Biochemist: The target is a poly [ADP-ribose] polymerase from Percomorphaceae.

Target sequence: NSNQLENEMYVMYHGTTSEAARSIMAKGFQQSSGGMLGPGVYLSRDLNKASRYPIDHPEHDRVVIKVVVNVGRVIAINRQGHPRQKTWHDSRYGEVFDTAWVPPNCGMVPSGLEEDCVWDPSRIKINAHCCLV

Starting binder: MKKYLTPKVKAELIEIINFLIMNFPDYKDEFKELKEAVESGASAQEIKKAVKEVIKYVKDQGLQTLDIQDAFYVFLKLVDESIKNQ

This is the structural model for those sequences.
């Protein structure tokens, strides 16, 4: 049952600026230096959530990049302080996962909205982008 | 006219600030100053100004991941609702 989930492709979204989107389209995604799930590429399965960012830019400068992600092995990080919260990708701490997922409404984040963090940018294929508003 | 936060909204904002301190400790001093403003009973307008300054500082230091921006979004939404509803 679980074996089929390791090869699933998911549609996800990344909200950014027009300038950053051009760089991502040209060079691909890069891992963040940090975040609540550690380094990785932070994505959302919720287009509406992704469209809100960056919050300090005018809406006409916001761009959502639509991607398809081969999620690999997924771990649910369903609470603040989860033992693998920042180490899910690191074999020194146990089983290795390719994607960390914060489920919706699990109490982990203030918004209650889901989030994904993908360790290896090569799992992410850019499909399209759109301007919002 | 100045608008003030209800005890419920104060508690919600403090919960968001605690999330920020826990997950982004490099900025804990900035978040603790914001927490003190909320706890001291600053107006919603003053808190909005303070959080916008923190958002700019964090961005200028290079951190713009979705998780921290999502937390800032929820914070601003609660503050804006407090200004609008009073």

Structural biologist: All the structures and binding effects here are computed predictions, not measurements.

Biochemist: Lys2Leu and Gln61Lys change binder residues with no steady hold on the target. Keep or toss?

Structural biologist: Either; predicted binding is about the same. The new side chains make no lasting contact either, so the starting design stays.

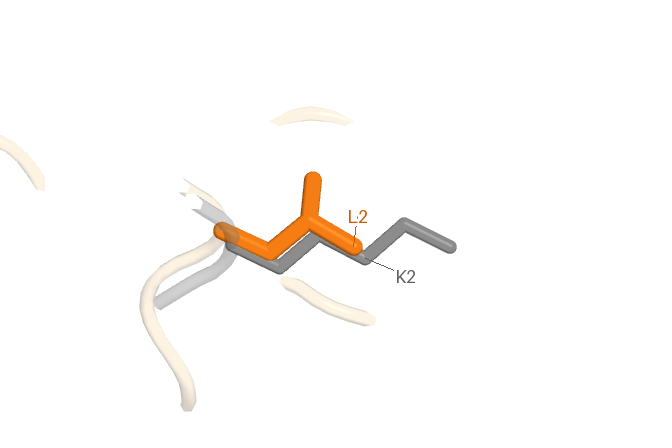
Lys2Leu, with no target residue near enough to draw; close-ups show old side chains in gray, new ones in orange and target residues in blue. Here and below, any dashes link polar atoms that lie close in one sampled model; the discussion ignores those that don't recur across predictions.

Biochemist: The binder's loop residue Phe24 rests against target Gly35. Does Phe24Lys weaken binding?

Structural biologist: Yes, it is predicted to, and no reliable bound arrangement emerges. Glycine leaves the backbone exposed, which probably suits a flat ring better than a flexible, charged chain.

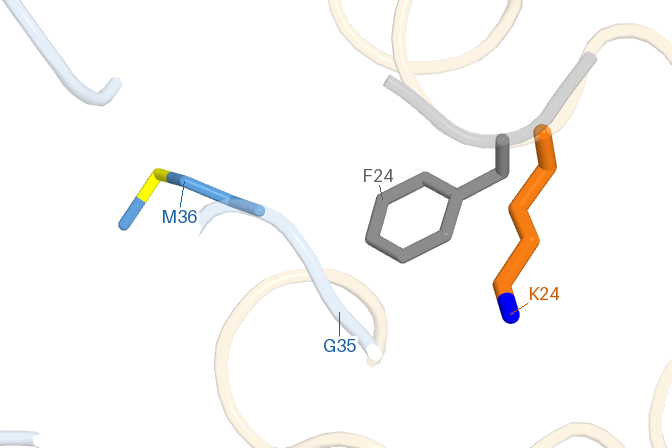
Phe24Lys beside target Gly35 and Met36.

Biochemist: In binder helix 4, Leu66 contacts target Tyr42, Leu43 and Tyr53. Where does Leu66Met stand?

Structural biologist: Ahead in predicted binding, making it the best design so far. Methionine trades target Tyr42 for Ala50, though binder Asp67 loses a backbone hydrogen bond to target Glu115. The longer, unbranched chain probably fits further into this pocket.

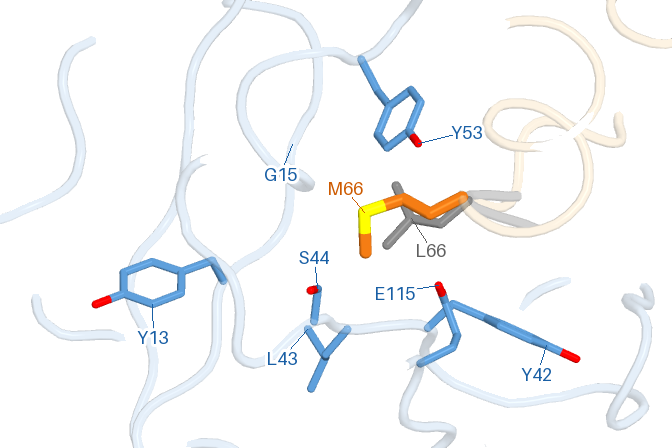
Leu66Met among target Tyr42, Leu43, Ser44 and Tyr53.

Biochemist: Asn23, in binder helix 1, touches target Met36 and hydrogen-bonds to Gln80, Gln85 and Lys86. Keep or toss Asn23Met?

Structural biologist: Toss; modelled binding worsens. Methionine lies against target Met36, Gln80 and Met108, but the hydrogen bonds vanish, and binder Phe19 leaves target Met36. Greasy contact apparently cannot replace the amide's polar pairing.

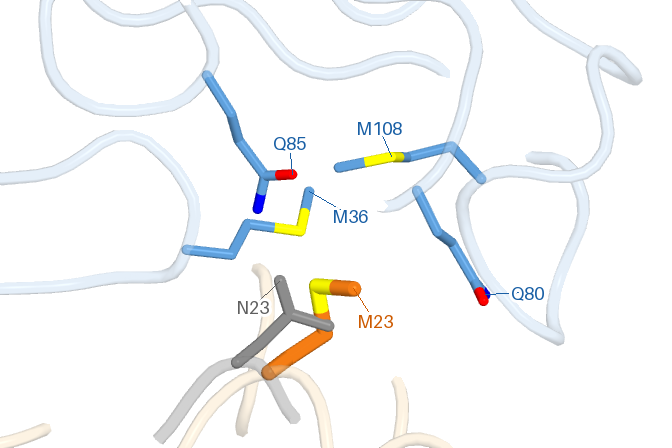
Asn23Met near target Met36, Gln80, Gln85 and Met108.

Biochemist: In helix 4, binder Phe72 and Tyr73 both cover target Ile55, and Tyr73 also meets Arg52. Is Phe72Ile with Tyr73His a weaker binder?

Structural biologist: Much weaker, by prediction. Isoleucine still reaches target Ile55, but histidine only grazes it and loses Arg52. The binder's own Ile55 also loses contact. Large rings likely cover this hydrophobic spot better, though neither swap can be blamed alone.

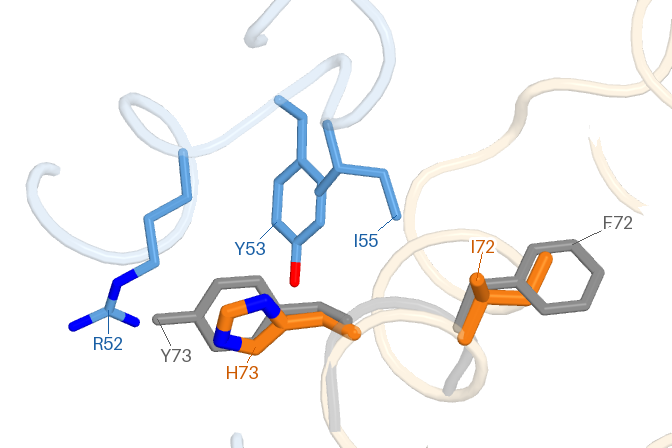
Phe72Ile and Tyr73His by target Arg52, Tyr53 and Ile55.

Biochemist: Binder Phe19, in helix 1, sits on target Met36, Val109 and Pro110, while Lys59, in helix 3, forms a salt bridge with target Asp56. Where does Phe19Trp with Lys59Tyr rank?

Structural biologist: Ahead in computed binding, so both swaps carry forward. Tryptophan keeps those contacts and adds hydrogen bonds to target Gln80 and the Met108 backbone, using polarity that phenylalanine lacks. Tyrosine settles on target Pro54, and binder Lys52 takes over the salt bridge. Either swap, or both, could be responsible.

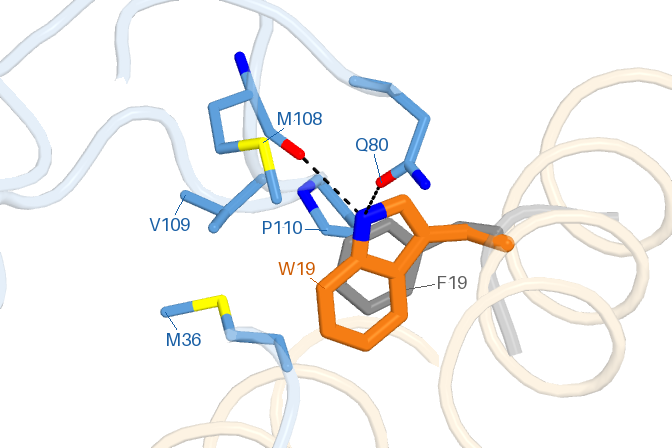
Phe19Trp with target Met36, Gln80, Met108, Val109 and Pro110.

Biochemist: In helix 4, binder Gln69 hydrogen-bonds to the target's Ile55 backbone. Binder Asp70 bonds to target Tyr53 and Ser111, beside Lys49. Keep or toss Gln69Asn with Asp70Val?

Structural biologist: Toss; predicted binding falls sharply, with no dependable placement on the target. Asparagine may be too short, and valine's side chain cannot hydrogen-bond.

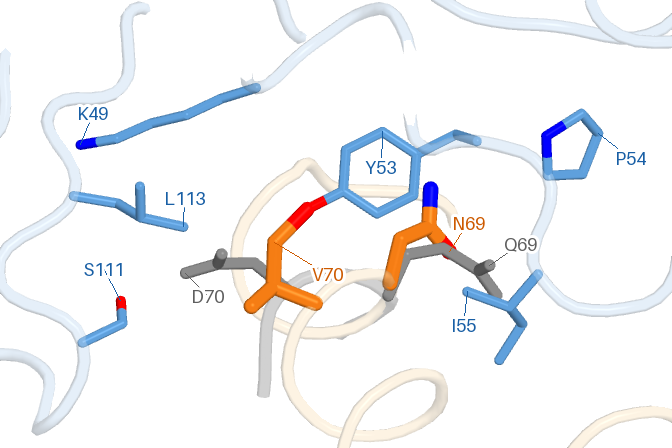
Gln69Asn and Asp70Val near target Lys49, Tyr53, Ile55 and Ser111.

Biochemist: Binder Lys32 and Ser40, in helix 2, have no stable target contacts. Do Lys32Glu and Ser40Ala weaken binding?

Structural biologist: No, it is predicted to be about equivalent. Both stay off the interface, which likely explains why even a charge reversal passes. Neither is carried forward.

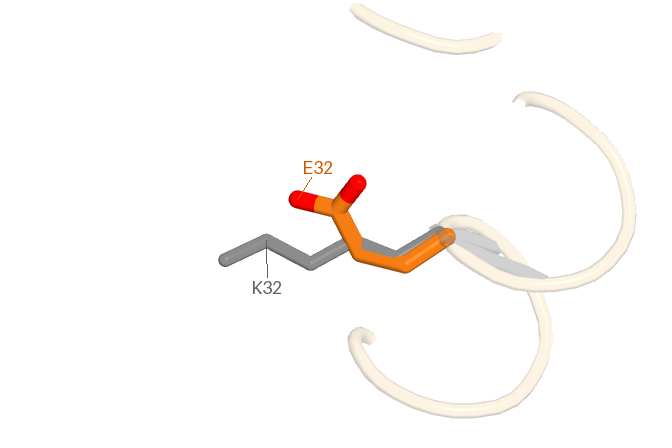
Lys32Glu, with no target residue close enough to show.

Biochemist: Binder Asp67, in helix 4, touches target Met36 and Tyr42 and hydrogen-bonds to the Met36 backbone. Where does Asp67Met stand?

Structural biologist: Far behind in predicted binding, and the complex becomes uncertain. A short carboxylate readily accepts a backbone hydrogen bond; methionine probably forfeits that anchor.

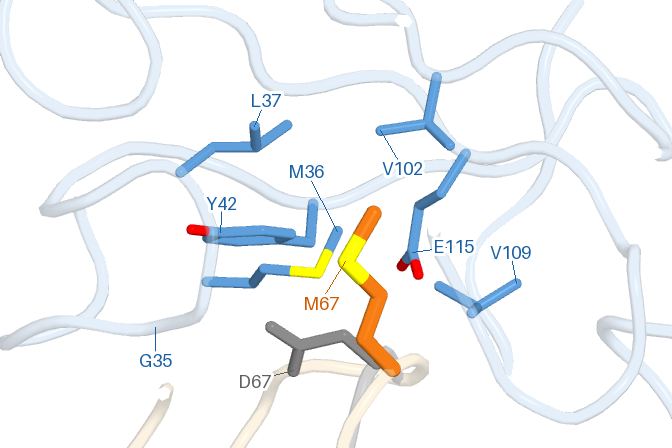
Asp67Met among target Gly35, Met36, Tyr42 and Glu115.

Biochemist: Asp70Tyr with Tyr73Asp exchanges the binder's partner for target Tyr53 and Ser111 with its ring over target Arg52 and Ile55. Keep or toss?

Structural biologist: Toss; modelled binding is far worse. The new tyrosine touches target Lys49, Tyr53, Ser111 and Leu113 without hydrogen-bonding. The new aspartate lies against hydrophobic target Ile55, and the salt bridge to target Asp56 goes. Each side chain seems mismatched to its surroundings.

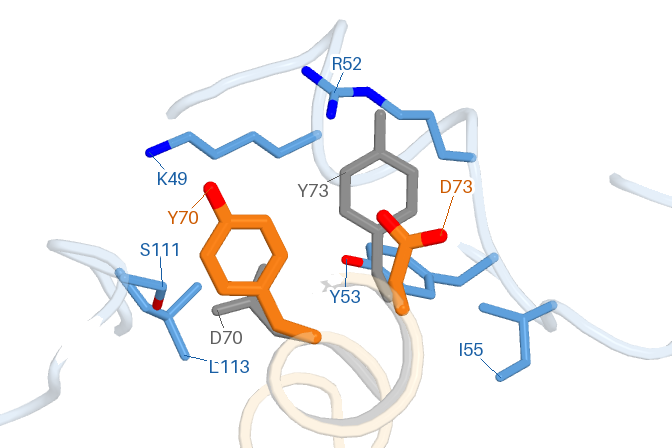
Asp70Tyr and Tyr73Asp near target Lys49, Arg52, Tyr53, Ile55 and Ser111.

Biochemist: Binder Met22, in helix 1, touches target Gln80, and Met66 now nestles among target His14, Leu43, Ser44, Ala50 and Tyr53. Is Met22Trp with Met66Thr weaker?

Structural biologist: Yes, far weaker in the prediction. Tryptophan still meets target Gln80. Threonine gains a hydrogen bond to target Glu115 but retains only Tyr53 from the pocket. I suspect the underfilled pocket, though tryptophan may contribute.

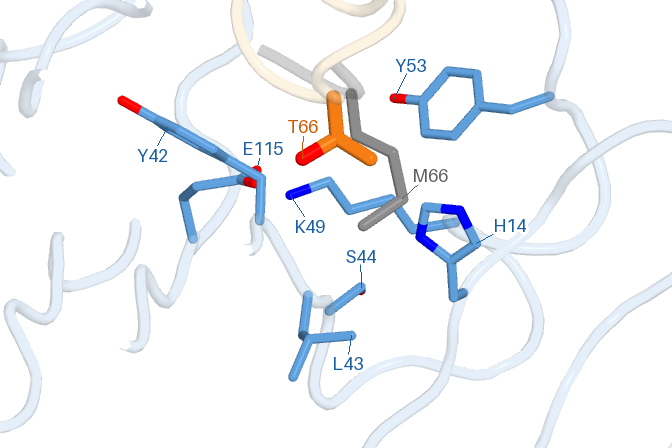
Met66Thr among target His14, Leu43, Ser44, Tyr53 and Glu115.

Biochemist: Lys52Arg changes the helix 3 partner of target Asp56, and Asp70Asn changes the residue bonded to target Tyr53 and Ser111. Where does that mutant stand?

Structural biologist: Far behind the best design so far in computed binding. Arginine preserves the salt bridge. Asparagine holds target Tyr53 but loses Ser111 and Lys49. That suggests the negative charge near this lysine matters, although the swaps come together.

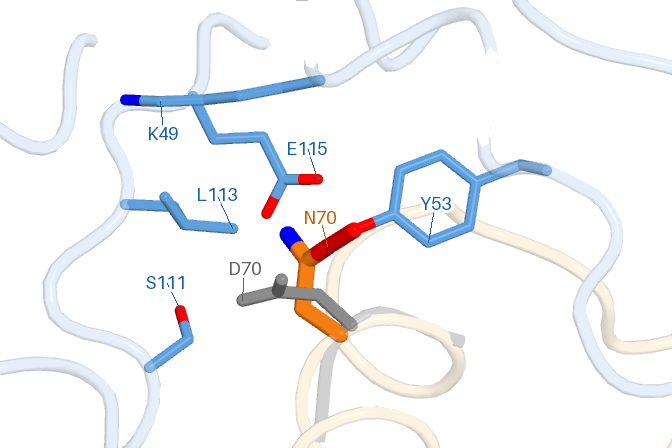
Asp70Asn near target Lys49, Tyr53 and Ser111.

Biochemist: Back to binder Asp67, bonded to the target's Met36 backbone. Keep or toss Asp67Tyr?

Structural biologist: Toss; expected binding drops steeply, with no trustworthy docking. Like methionine, tyrosine is larger and uncharged, so this site seems to need a compact acceptor.

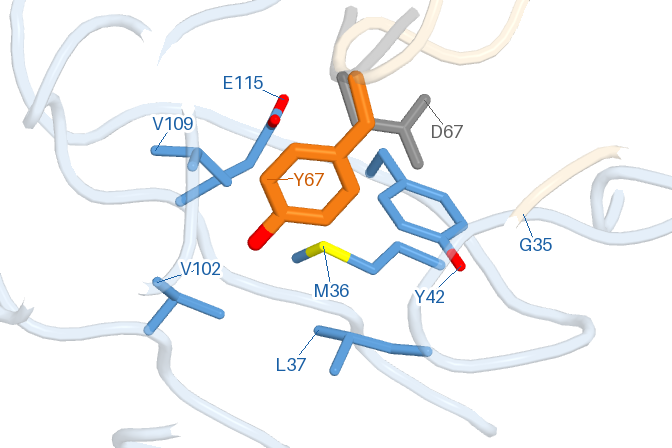
Asp67Tyr among target Gly35, Met36, Tyr42 and Glu115.

Biochemist: Met66Tyr with Asp70Ile replaces both the binder's pocket residue and its link to target Tyr53 and Ser111. Is binding weaker?

Structural biologist: Much weaker, the prediction says, and the binder finds no convincing position. A rigid ring may crowd the pocket, while isoleucine removes the carboxylate's hydrogen bonds.

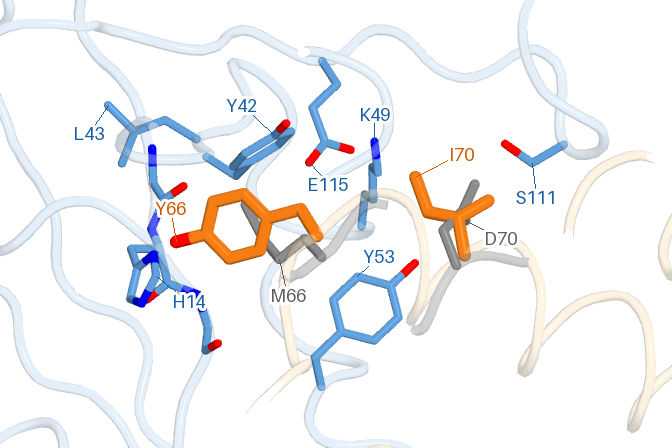
Met66Tyr and Asp70Ile, laid onto the earlier design's pose, near target His14, Leu43, Lys49, Tyr53 and Ser111.

Biochemist: Binder Lys52 pairs with target Asp56, and binder Asp70 with target Tyr53 and Ser111. Where does Lys52Glu with Asp70Ala land?

Structural biologist: Far behind in predicted binding, without a credible complex. Glutamate would likely repel target Asp56, and alanine offers no polar group.

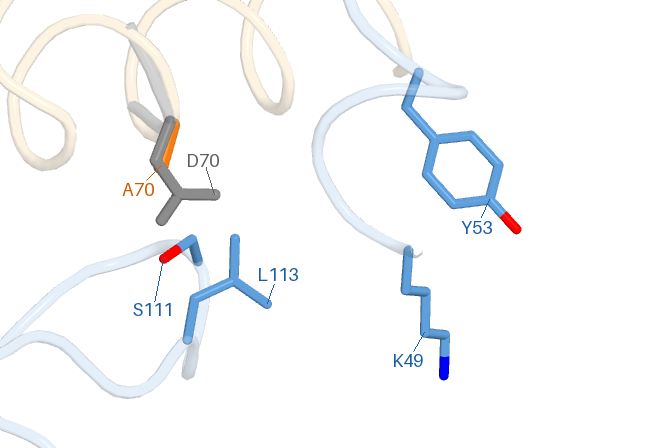
Asp70Ala near target Lys49, Tyr53 and Ser111.

Biochemist: The binder's loop residue Leu63 just brushes target Gly34, and Met66 fills the pocket by target Ala50. Keep or toss Leu63Asp with Met66Leu?

Structural biologist: Toss; modelled binding worsens. Aspartate only skims target Ser33. Leucine returns to target Tyr42, Leu43 and Tyr53, missing Ala50. That fits the earlier preference for methionine, though aspartate may share the cost.

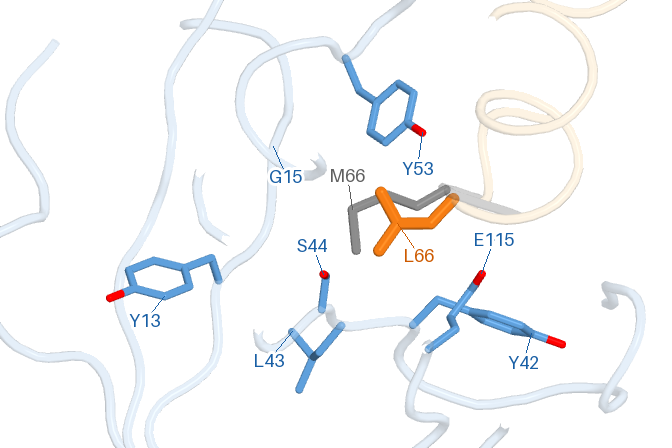
Met66Leu among target Tyr42, Leu43, Ser44 and Tyr53.

Biochemist: Binder Ile16, in helix 1, leans on target Pro110, and Leu63 hardly reaches target Gly34. Do Ile16Val and Leu63Val weaken binding?

Structural biologist: No, they are predicted to strengthen it, and both stay. Binder Val16 keeps target Pro110, which binder Val74 now touches too. Binder Val63 has no steady contact, and Asn23 loses its backbone bond to target Lys86. These small shifts don't clearly explain the gain.

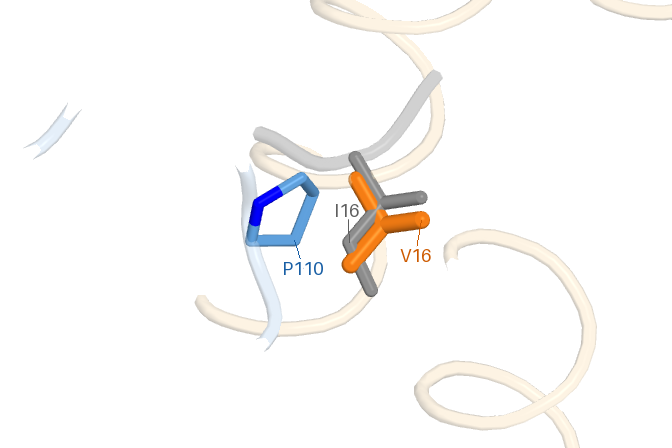
Ile16Val beside target Pro110.

Biochemist: Which design comes out best overall?

Structural biologist: That one, carrying Ile16Val, Phe19Trp, Lys59Tyr, Leu63Val and Leu66Met. Its predicted binding is far better than the starting design's, with a confidently modelled interface.

Final binder: MKKYLTPKVKAELIEVINWLIMNFPDYKDEFKELKEAVESGASAQEIKKAVKEVIKYVYDQGVQTMDIQDAFYVFLKLVDESIKNQ

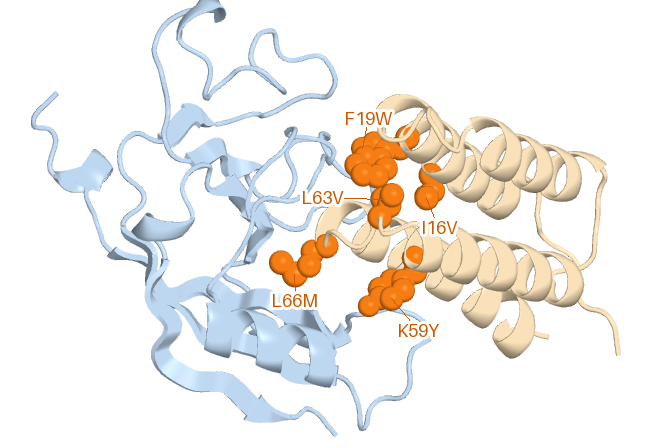
The whole final complex, with the target in pale blue, the binder in pale orange and side chains that differ from the start as orange spheres.

Biochemist: So what does this target want from a binder?

Structural biologist: The predictions favor a helix 4 that combines short acids with hydrophobic packing. Binder Asp67 anchors to the target's Met36 backbone, and Asp70 to target Tyr53 and Ser111, although Asp70 is only ever changed alongside another residue. Position 66 prefers flexible methionine in the pocket by target Leu43, Ala50 and Tyr53. Binder Gln69 bonds to the backbone of target Ile55, while rings at 72 and 73 cover its side chain.

Elsewhere, they favor binder Asn23 facing target Gln80 and Gln85, and Phe24 over target Gly35. The best design also sets Trp19 and Val16 against target Pro110, Tyr59 against target Pro54, and a positive charge at 52 opposite target Asp56, though none of those is tested alone.

They argue against trading hydrogen bonds for hydrophobic bulk, shrinking the aromatic residues, putting short or bulky side chains at 66, or placing an acid opposite target Asp56.